Fitting a minibinder to a SycD/LcrH chaperone

The target's only tryptophan sits on a helix within the binding site, offering a broad aromatic face to a partner. That target is a SycD/LcrH family type III secretion system chaperone from Chitinimonas, and its partner here is an 82-residue minibinder. Every structure and every effect on binding is computed rather than measured.

Target sequence: MNTEPITDEQIERLASDLTELWSIGGTLKDVYGFTPEECEAVYTLGYNLYNQGKFLDALKAFGFLLMHDHLERRYYKSFASALQMLKRYEEAIKHYSIASMLDLSDPEPTFHTGECMVGIGMIEEAKEAFDLVVRQTEKKEAYAVMHEQAKALLALLEKREEATS

Starting binder: MSKSSEELIAPIREEMSKAIDLLNSPDSSGEEKEEAIQAILEAADLLNEVREKALNKSLNALYEESNSEEGKKARRWFAIGR

Predicted structure:
């Protein structure tokens, strides 16, 4: 079927076309007719691969979904989660930041950003992230576990800093 | 979309849809489902460089906006106001 290598010129043209499509609020799946059911099948595959510890393969599935719907927040979260498990922390932070922009009320991407910041040694920035999570989750039953986790991580980072000074 | 871009995407979309149908079919064997999974992942890989170029341009712009003083302020404002 498609056995020829994709040329650099084809890649650049498609990237330009997608950027233009996105600038008017369109997504690739709207143009090429992927159904919600097809997207969900790929998402389920990525989720199952992730749970099997096949994080690079999960990343491929979630990356495909991001290409087709760059406005879907859960694809950013899942893609970033696979990156985080692969210890590609700076890339994960970038995608978690986008997920946060798409729903500022969701504390989950900020919490994982904090974890990634610890992973790259940006301790003050990690504290800022966890402090924001603590404030976002205060007195909210749905986030009670995350609230306590963020507080515990803040305390751990402060204790660790004292031990090294 | 340009005609060149449509000619690139259409066969990949067709291959992907066939693989998804095979994966979801109750008549598919375990081997057929594994082949479908590999076909889905190979189709995704064919577009990996495109995804990186297009999404990284957009993601870098969004990331810089998210980390601007105005983006950080918006995140703090929504967190406080909830």
């Amino acid at each position: 079927m498609n056995t020829e290598p994709i040329t650099d010129e084809q890649i650049e043209r498609l990237a330009s076309d997608l950027t233009e499509l996105w600038s008017i609020g369109g997504t690739l799946k709207d143009v090429y007719g992927f159904t919600p059911e097809e997207c969900e099948a790929v998402y389920t595959l990525g989720y199952n691969l992730y749970n099997q510890g096949k994080f690079l393969d999960a990343l491929k599935a979630f990356g495909f979904l991001l290409m087709h719907d760059h406005l879907e927040r859960r694809y950013y979260k899942s893609f970033a989660s696979a990156l985080q498990m692969l210890k590609r922390y700076e890339e994960a932070i970038k995608h978690y930041s986008i997920a946060s922009m798409l729903d500022l009320s969701d504390p989950e991407p900020t919490f994982h950003t904090g974890e990634c910041m610890v992973g790259i040694g940006m301790i003050e920035e990690a504290k800022e992230a966890f402090d924001l999570v603590v404030r976002q989750t205060e007195k909210k039953e749905a986030y009670a576990v995350m609230h306590e986790q963020a507080k515990a991580l803040l305390a751990l980072l402060e204790k660790r800093e004292e031990a090294t000074s | 979309m340009s005609k060149s871009s449509e000619e690139l995407i259409a066969p990949i979309r067709e291959e992907m849809s066939k693989a998804i149908d095979l994966l979801n079919s109750p008549d598919s064997s375990g081997e057929e489902k594994e082949e479908a999974i590999q076909a889905i992942l190979e189709a995704a890989d064919l577009l990996n460089e495109v995804r990186e170029k297009a999404l990284n341009k957009s993601l870098n712009a969004l990331y810089e906006e998210s980390n601007s003083e105005e983006g950080k302020k918006a995140r703090r404002w929504f967190a406080i106001g909830r």

Each mutant carries one binder substitution, made on the best design so far and compared with it.

Q: Binder Ala44, in helix 2, rests against target Lys60 and Phe64. Does p.Ala44Leu make the binder less effective?

A: Yes, it is predicted to be less effective. Leucine keeps both neighbors and adds target Ala61, but probably crowds a space suited to a methyl group. Alanine stays.

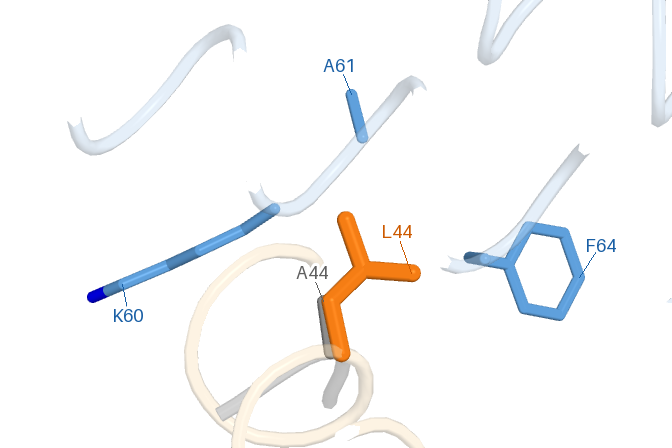
The p.Ala44Leu site, with the old side chain gray, the new one orange, and target Lys60, Ala61 and Phe64 blue. These views use one predicted model apiece and draw its polar contacts as dashes; the description keeps to bonds found in a majority of the models.

Q: Binder Phe78, in helix 3, has no steady target contact. Is p.Phe78Ser likely to harm binding?

A: No, it is predicted to be neutral and is not kept. Serine finds no steady partner either, and new contacts elsewhere, including binder Ile80 with target Met117, bring no net gain.

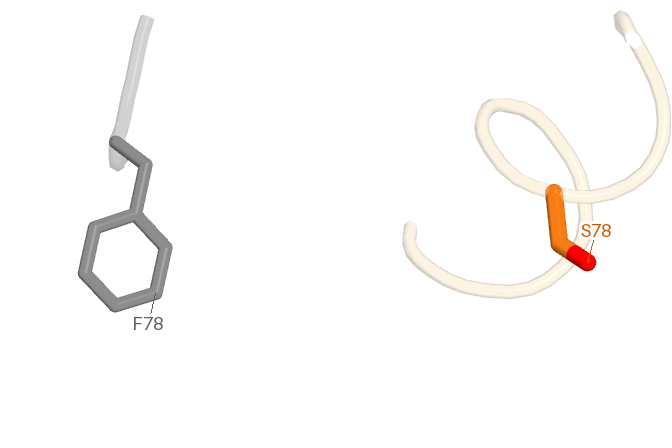
The p.Phe78Ser site, with the old binder laid onto the new pose and no target residue near enough to draw.

Q: At the same unengaged position, is p.Phe78Arg neutral for binding?

A: Yes, neutral in the prediction. Arginine also lacks a steady partner, suggesting that this side chain matters little in the current pose. Phenylalanine stays.

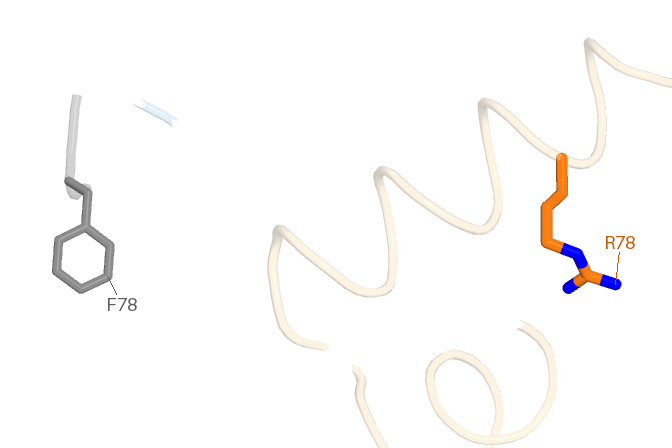
The p.Phe78Arg site, with the old binder overlaid on the new pose and no target residue in range.

Q: Binder Leu62, in a loop, only grazes target Ile98. After p.Leu62Met, does binding go down?

A: No, predicted binding stays level. Methionine lies against target Ile98 and Met101, but the cost of ordering its flexible chain may offset the added contact. Leucine stays.

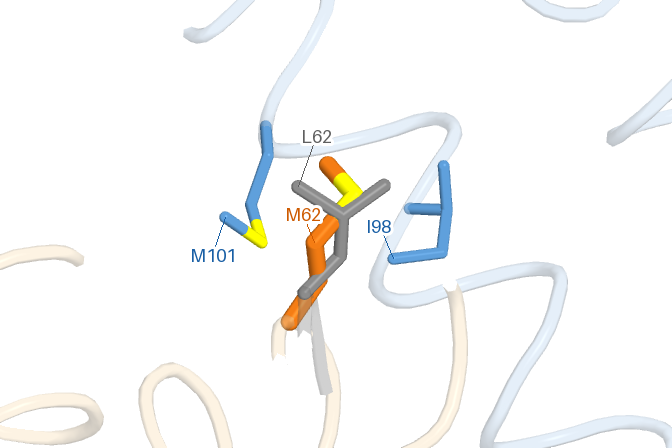
The p.Leu62Met site with target Ile98 and Met101.

Q: Binder Val50, in helix 2, nestles among target Ile11, Leu14 and Ala15. Is the p.Val50Tyr mutant predicted to be the better binder?

A: No, it is predicted to be worse. Tyrosine trades those neighbors for target Ile6, and binder Ile9 loses target Leu14. The ring is probably too bulky to let the helices sit together. Valine stays.

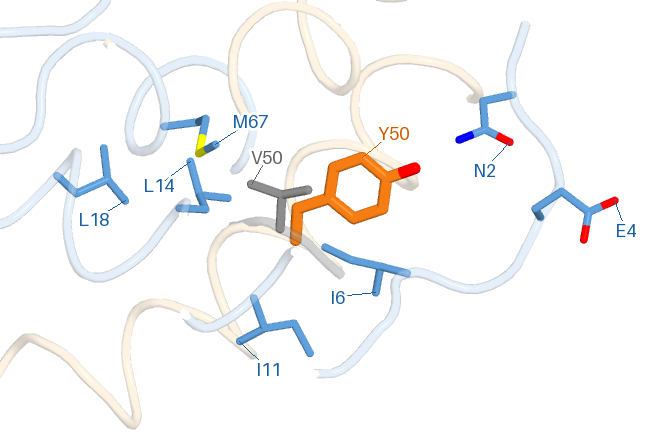
The p.Val50Tyr site with target residues including Ile6, Ile11 and Leu14.

Q: Binder Pro11, in helix 1, touches target Asn2. Does p.Pro11Phe make the binder less effective?

A: No, it is modelled as equally effective and is not kept. Phenylalanine has no steady target contact, while binder Arg75 and Phe78 reach target Met101. The lost contact may be minor, or compensated.

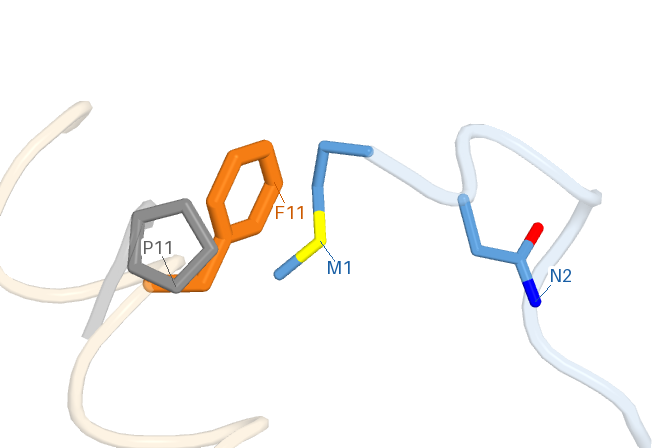
The p.Pro11Phe site with target Met1 and Asn2.

Q: Binder Glu49, in helix 2, lies against target Ile11 and near target Asp8. Is p.Glu49Met likely to harm binding?

A: No, it is predicted to help and is carried forward. Methionine keeps the contact with target Ile11 and removes a negative charge beside Asp8, probably relieving repulsion. Elsewhere, binder Arg13 gains a salt bridge to target Glu38, which may contribute.

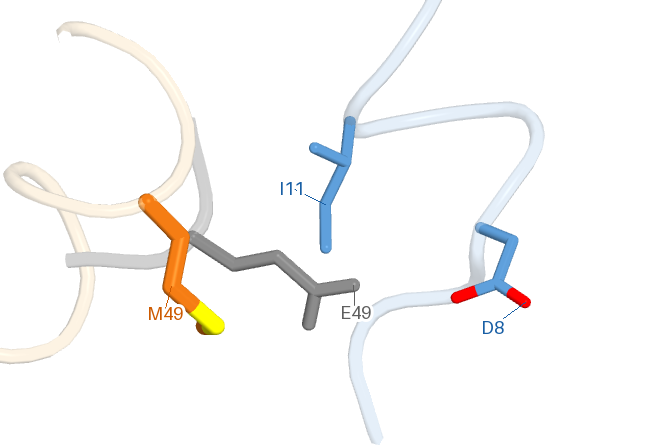
The p.Glu49Met site with target Asp8 and Ile11.

Q: Binder Ala74, in helix 3, touches target Met101. Is p.Ala74Val neutral for binding?

A: Yes, it is computed to be neutral. Valine adds target Ser97 and Ser100, but binder Glu69 loses its salt bridge to target Arg135, so gains and losses may cancel. Alanine stays.

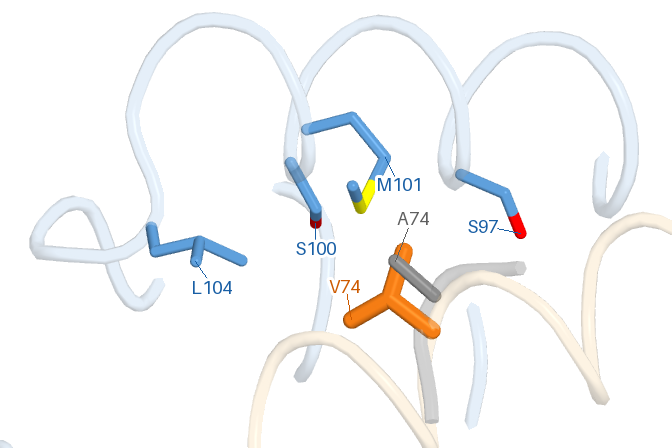
The p.Ala74Val site with target Ser97, Ser100, Met101 and Leu104.

Q: Binder Arg13, in helix 1, lies against target Tyr32 and Phe34, hydrogen-bonds to the target backbone at Tyr32 and Gly33, and pairs with target Glu38. After p.Arg13Lys, does binding go down?

A: No, predicted binding holds level. Lysine keeps the aromatic neighbors but loses the hydrogen bonds and salt bridge, which suggests that packing matters most here. Arginine stays.

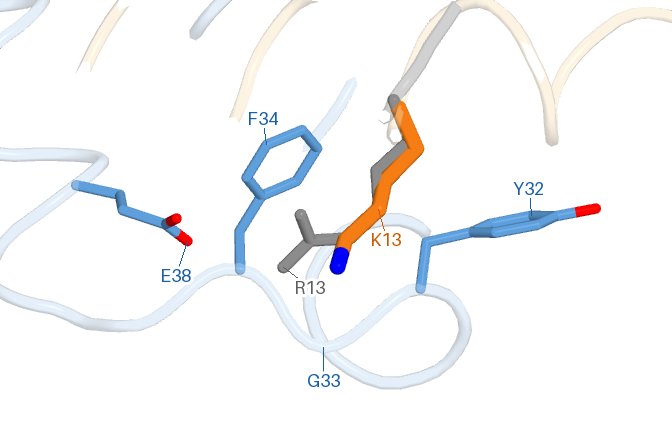
The p.Arg13Lys site with target Tyr32, Gly33, Phe34 and Glu38.

Q: Binder Val50 now touches target Met67 as well as Ile11, Leu14 and Ala15. Is the p.Val50Ala mutant predicted to be the better binder?

A: Yes, it is predicted to be better and becomes the best design so far. Alanine touches only target Leu14 and Ala15, while hydrogen bonds appear from binder Ser58 to target Thr19 and from binder Tyr63 to target Tyr76 and the His70 backbone. Together with the tyrosine result, this suggests that a small side chain lets the binder settle more comfortably.

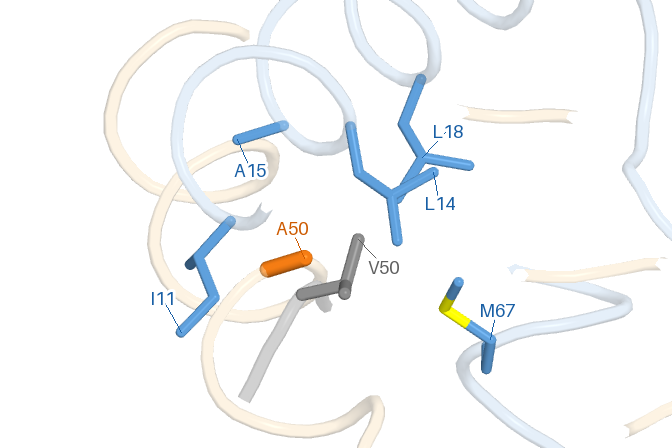
The p.Val50Ala site with target Ile11, Leu14, Ala15, Leu18 and Met67.

Q: Binder Ser58, in a loop, hydrogen-bonds to target Thr19. Does p.Ser58Ala make the binder less effective?

A: Yes, less effective in the prediction. Alanine meets target Trp22 but loses the hydrogen bond, and binder Tyr63 loses its bond to the backbone of target His70. The hydroxyl may help hold this loop arrangement. Serine stays.

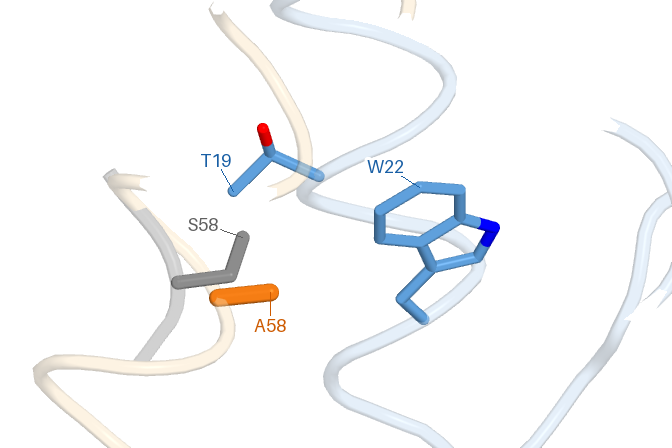
The p.Ser58Ala site with target Thr19 and Trp22.

Q: Binder Leu59, next along the loop, leans on target Met101. Is p.Leu59Asp likely to harm binding?

A: No, it is predicted to be beneficial and is kept. Aspartate has no steady target contact, but binder Asn60 takes over target Met101, and binder Leu47 and Arg51 reach target Phe64 and Trp22, respectively. Aspartate's preference for water may favor a rearrangement that outweighs losing the hydrogen bond of binder Ser58.

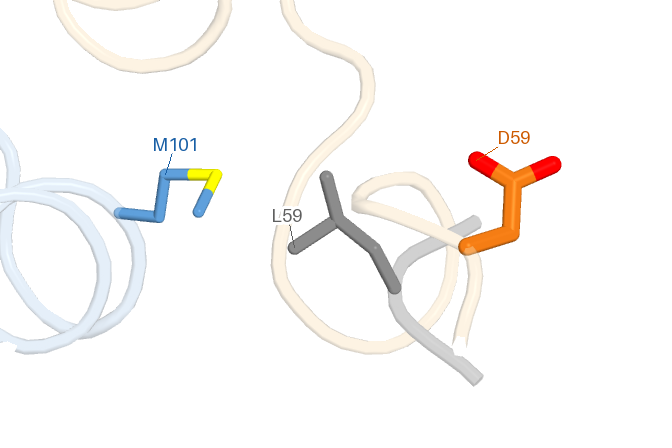
The p.Leu59Asp site with target Met101.

Q: Binder Ser68, in the loop just before helix 3, brushes target Leu104. Is p.Ser68Pro neutral for binding?

A: No, it is predicted to be strongly detrimental. Proline sits against target Leu104, while binder Glu15 and Glu64 lose target Met1 and Met101, respectively. These contacts hardly explain so large a drop, though proline's rigid ring may distort the backbone. Serine stays.

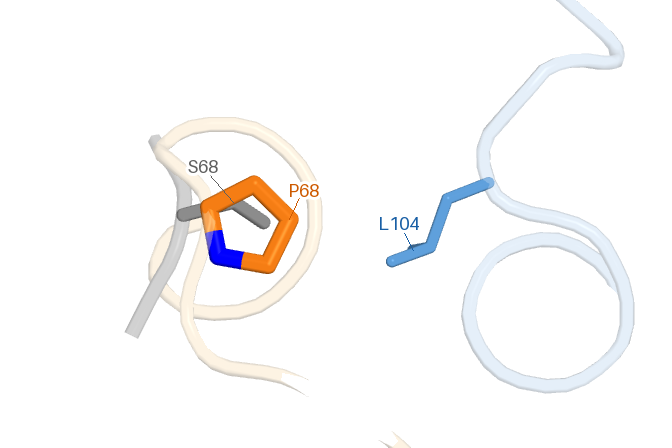
The p.Ser68Pro site with target Leu104.

Q: Binder Glu69, in helix 3, forms a salt bridge with target Arg135. After p.Glu69Tyr, does binding go down?

A: No, computed binding stays level. Tyrosine lies against target Leu132 and Arg135, perhaps making up for the lost charge pair through packing. Glutamate stays.

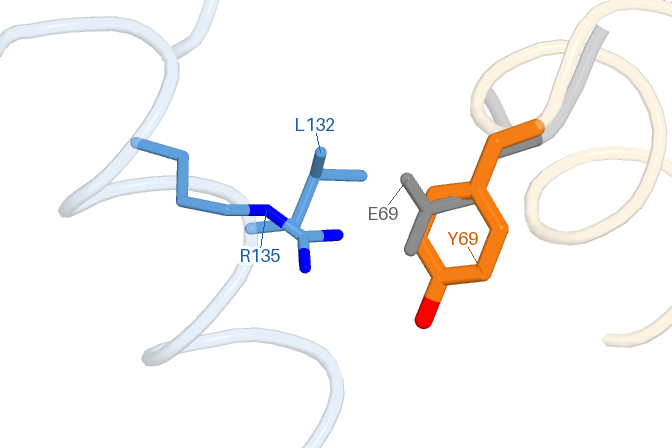
The p.Glu69Tyr site with target Leu132 and Arg135.

Q: Binder Gly81, in the tail, skims target Glu90, Ile93 and Lys94. Is the p.Gly81Met mutant predicted to be the better binder?

A: No, it is predicted to be far worse. Methionine meets target Ser97, while binder Asn60 loses target Met101 and binder Leu62 loses target Trp22. The tail may need glycine's small size or flexibility to fit without disturbing the pose. Glycine stays.

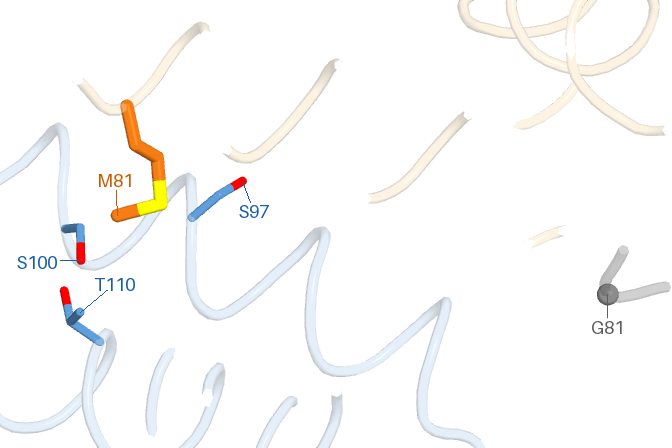
The p.Gly81Met site with target Ser97, Ser100 and Thr110, the old binder laid onto the new pose.

Q: Binder Ile9, in helix 1, touches target Leu14 and Tyr32. Does p.Ile9Leu make the binder less effective?

A: No, it is predicted to be more effective and is kept. Leucine retains both neighbors, and binder Leu9 and Arg13 gain backbone hydrogen bonds to target Tyr32. Moving the side chain's branch away from the backbone may give the tyrosine room to approach.

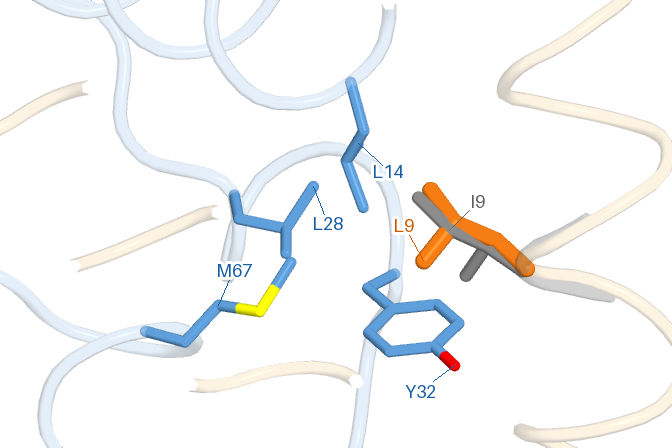
The p.Ile9Leu site with target Leu14, Leu28, Tyr32 and Met67.

The best design overall combines p.Glu49Met, p.Val50Ala, p.Leu59Asp and p.Ile9Leu. It is predicted to bind far better than the starting design, with a confidently modelled interface.

Final binder: MSKSSEELLAPIREEMSKAIDLLNSPDSSGEEKEEAIQAILEAADLLNMAREKALNKSDNALYEESNSEEGKKARRWFAIGR

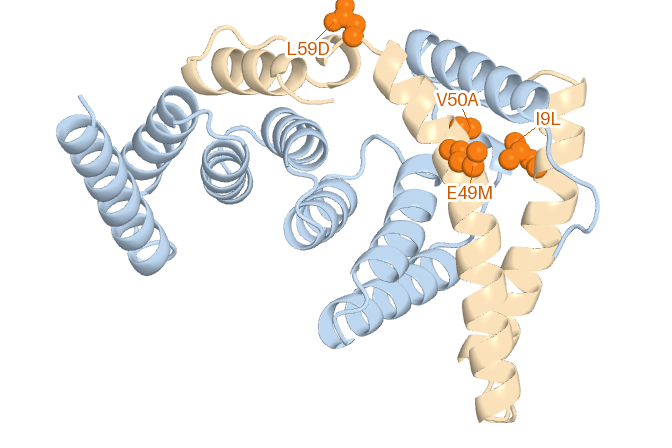
The final complex, with the target pale blue, the binder pale orange and the side chains that differ from the start as orange spheres.

The predictions favor nonpolar side chains of carefully matched size: binder Leu9 against target Leu14 and Tyr32, uncharged binder Met49 against target Ile11, and small binder Ala44 and Ala50 against target Phe64 and Leu14, respectively. At binder position 13, arginine or lysine can cover target Tyr32 and Phe34. Target Trp22 is covered by binder Ala54 and Leu62.

In the binder's loop, the predictions favor serine at 58, tested only beside Leu59, and aspartate over leucine at 59. Binder Tyr63 and Trp77 also cover nonpolar target patches, around Met101 and Met117 respectively, although neither is varied here.

The predictions disfavor bulk at binder positions 44, 50 and 81, a negative charge at 49 and proline at 68. On this target, a side chain that leaves room for its neighbors can fare better than one that touches more.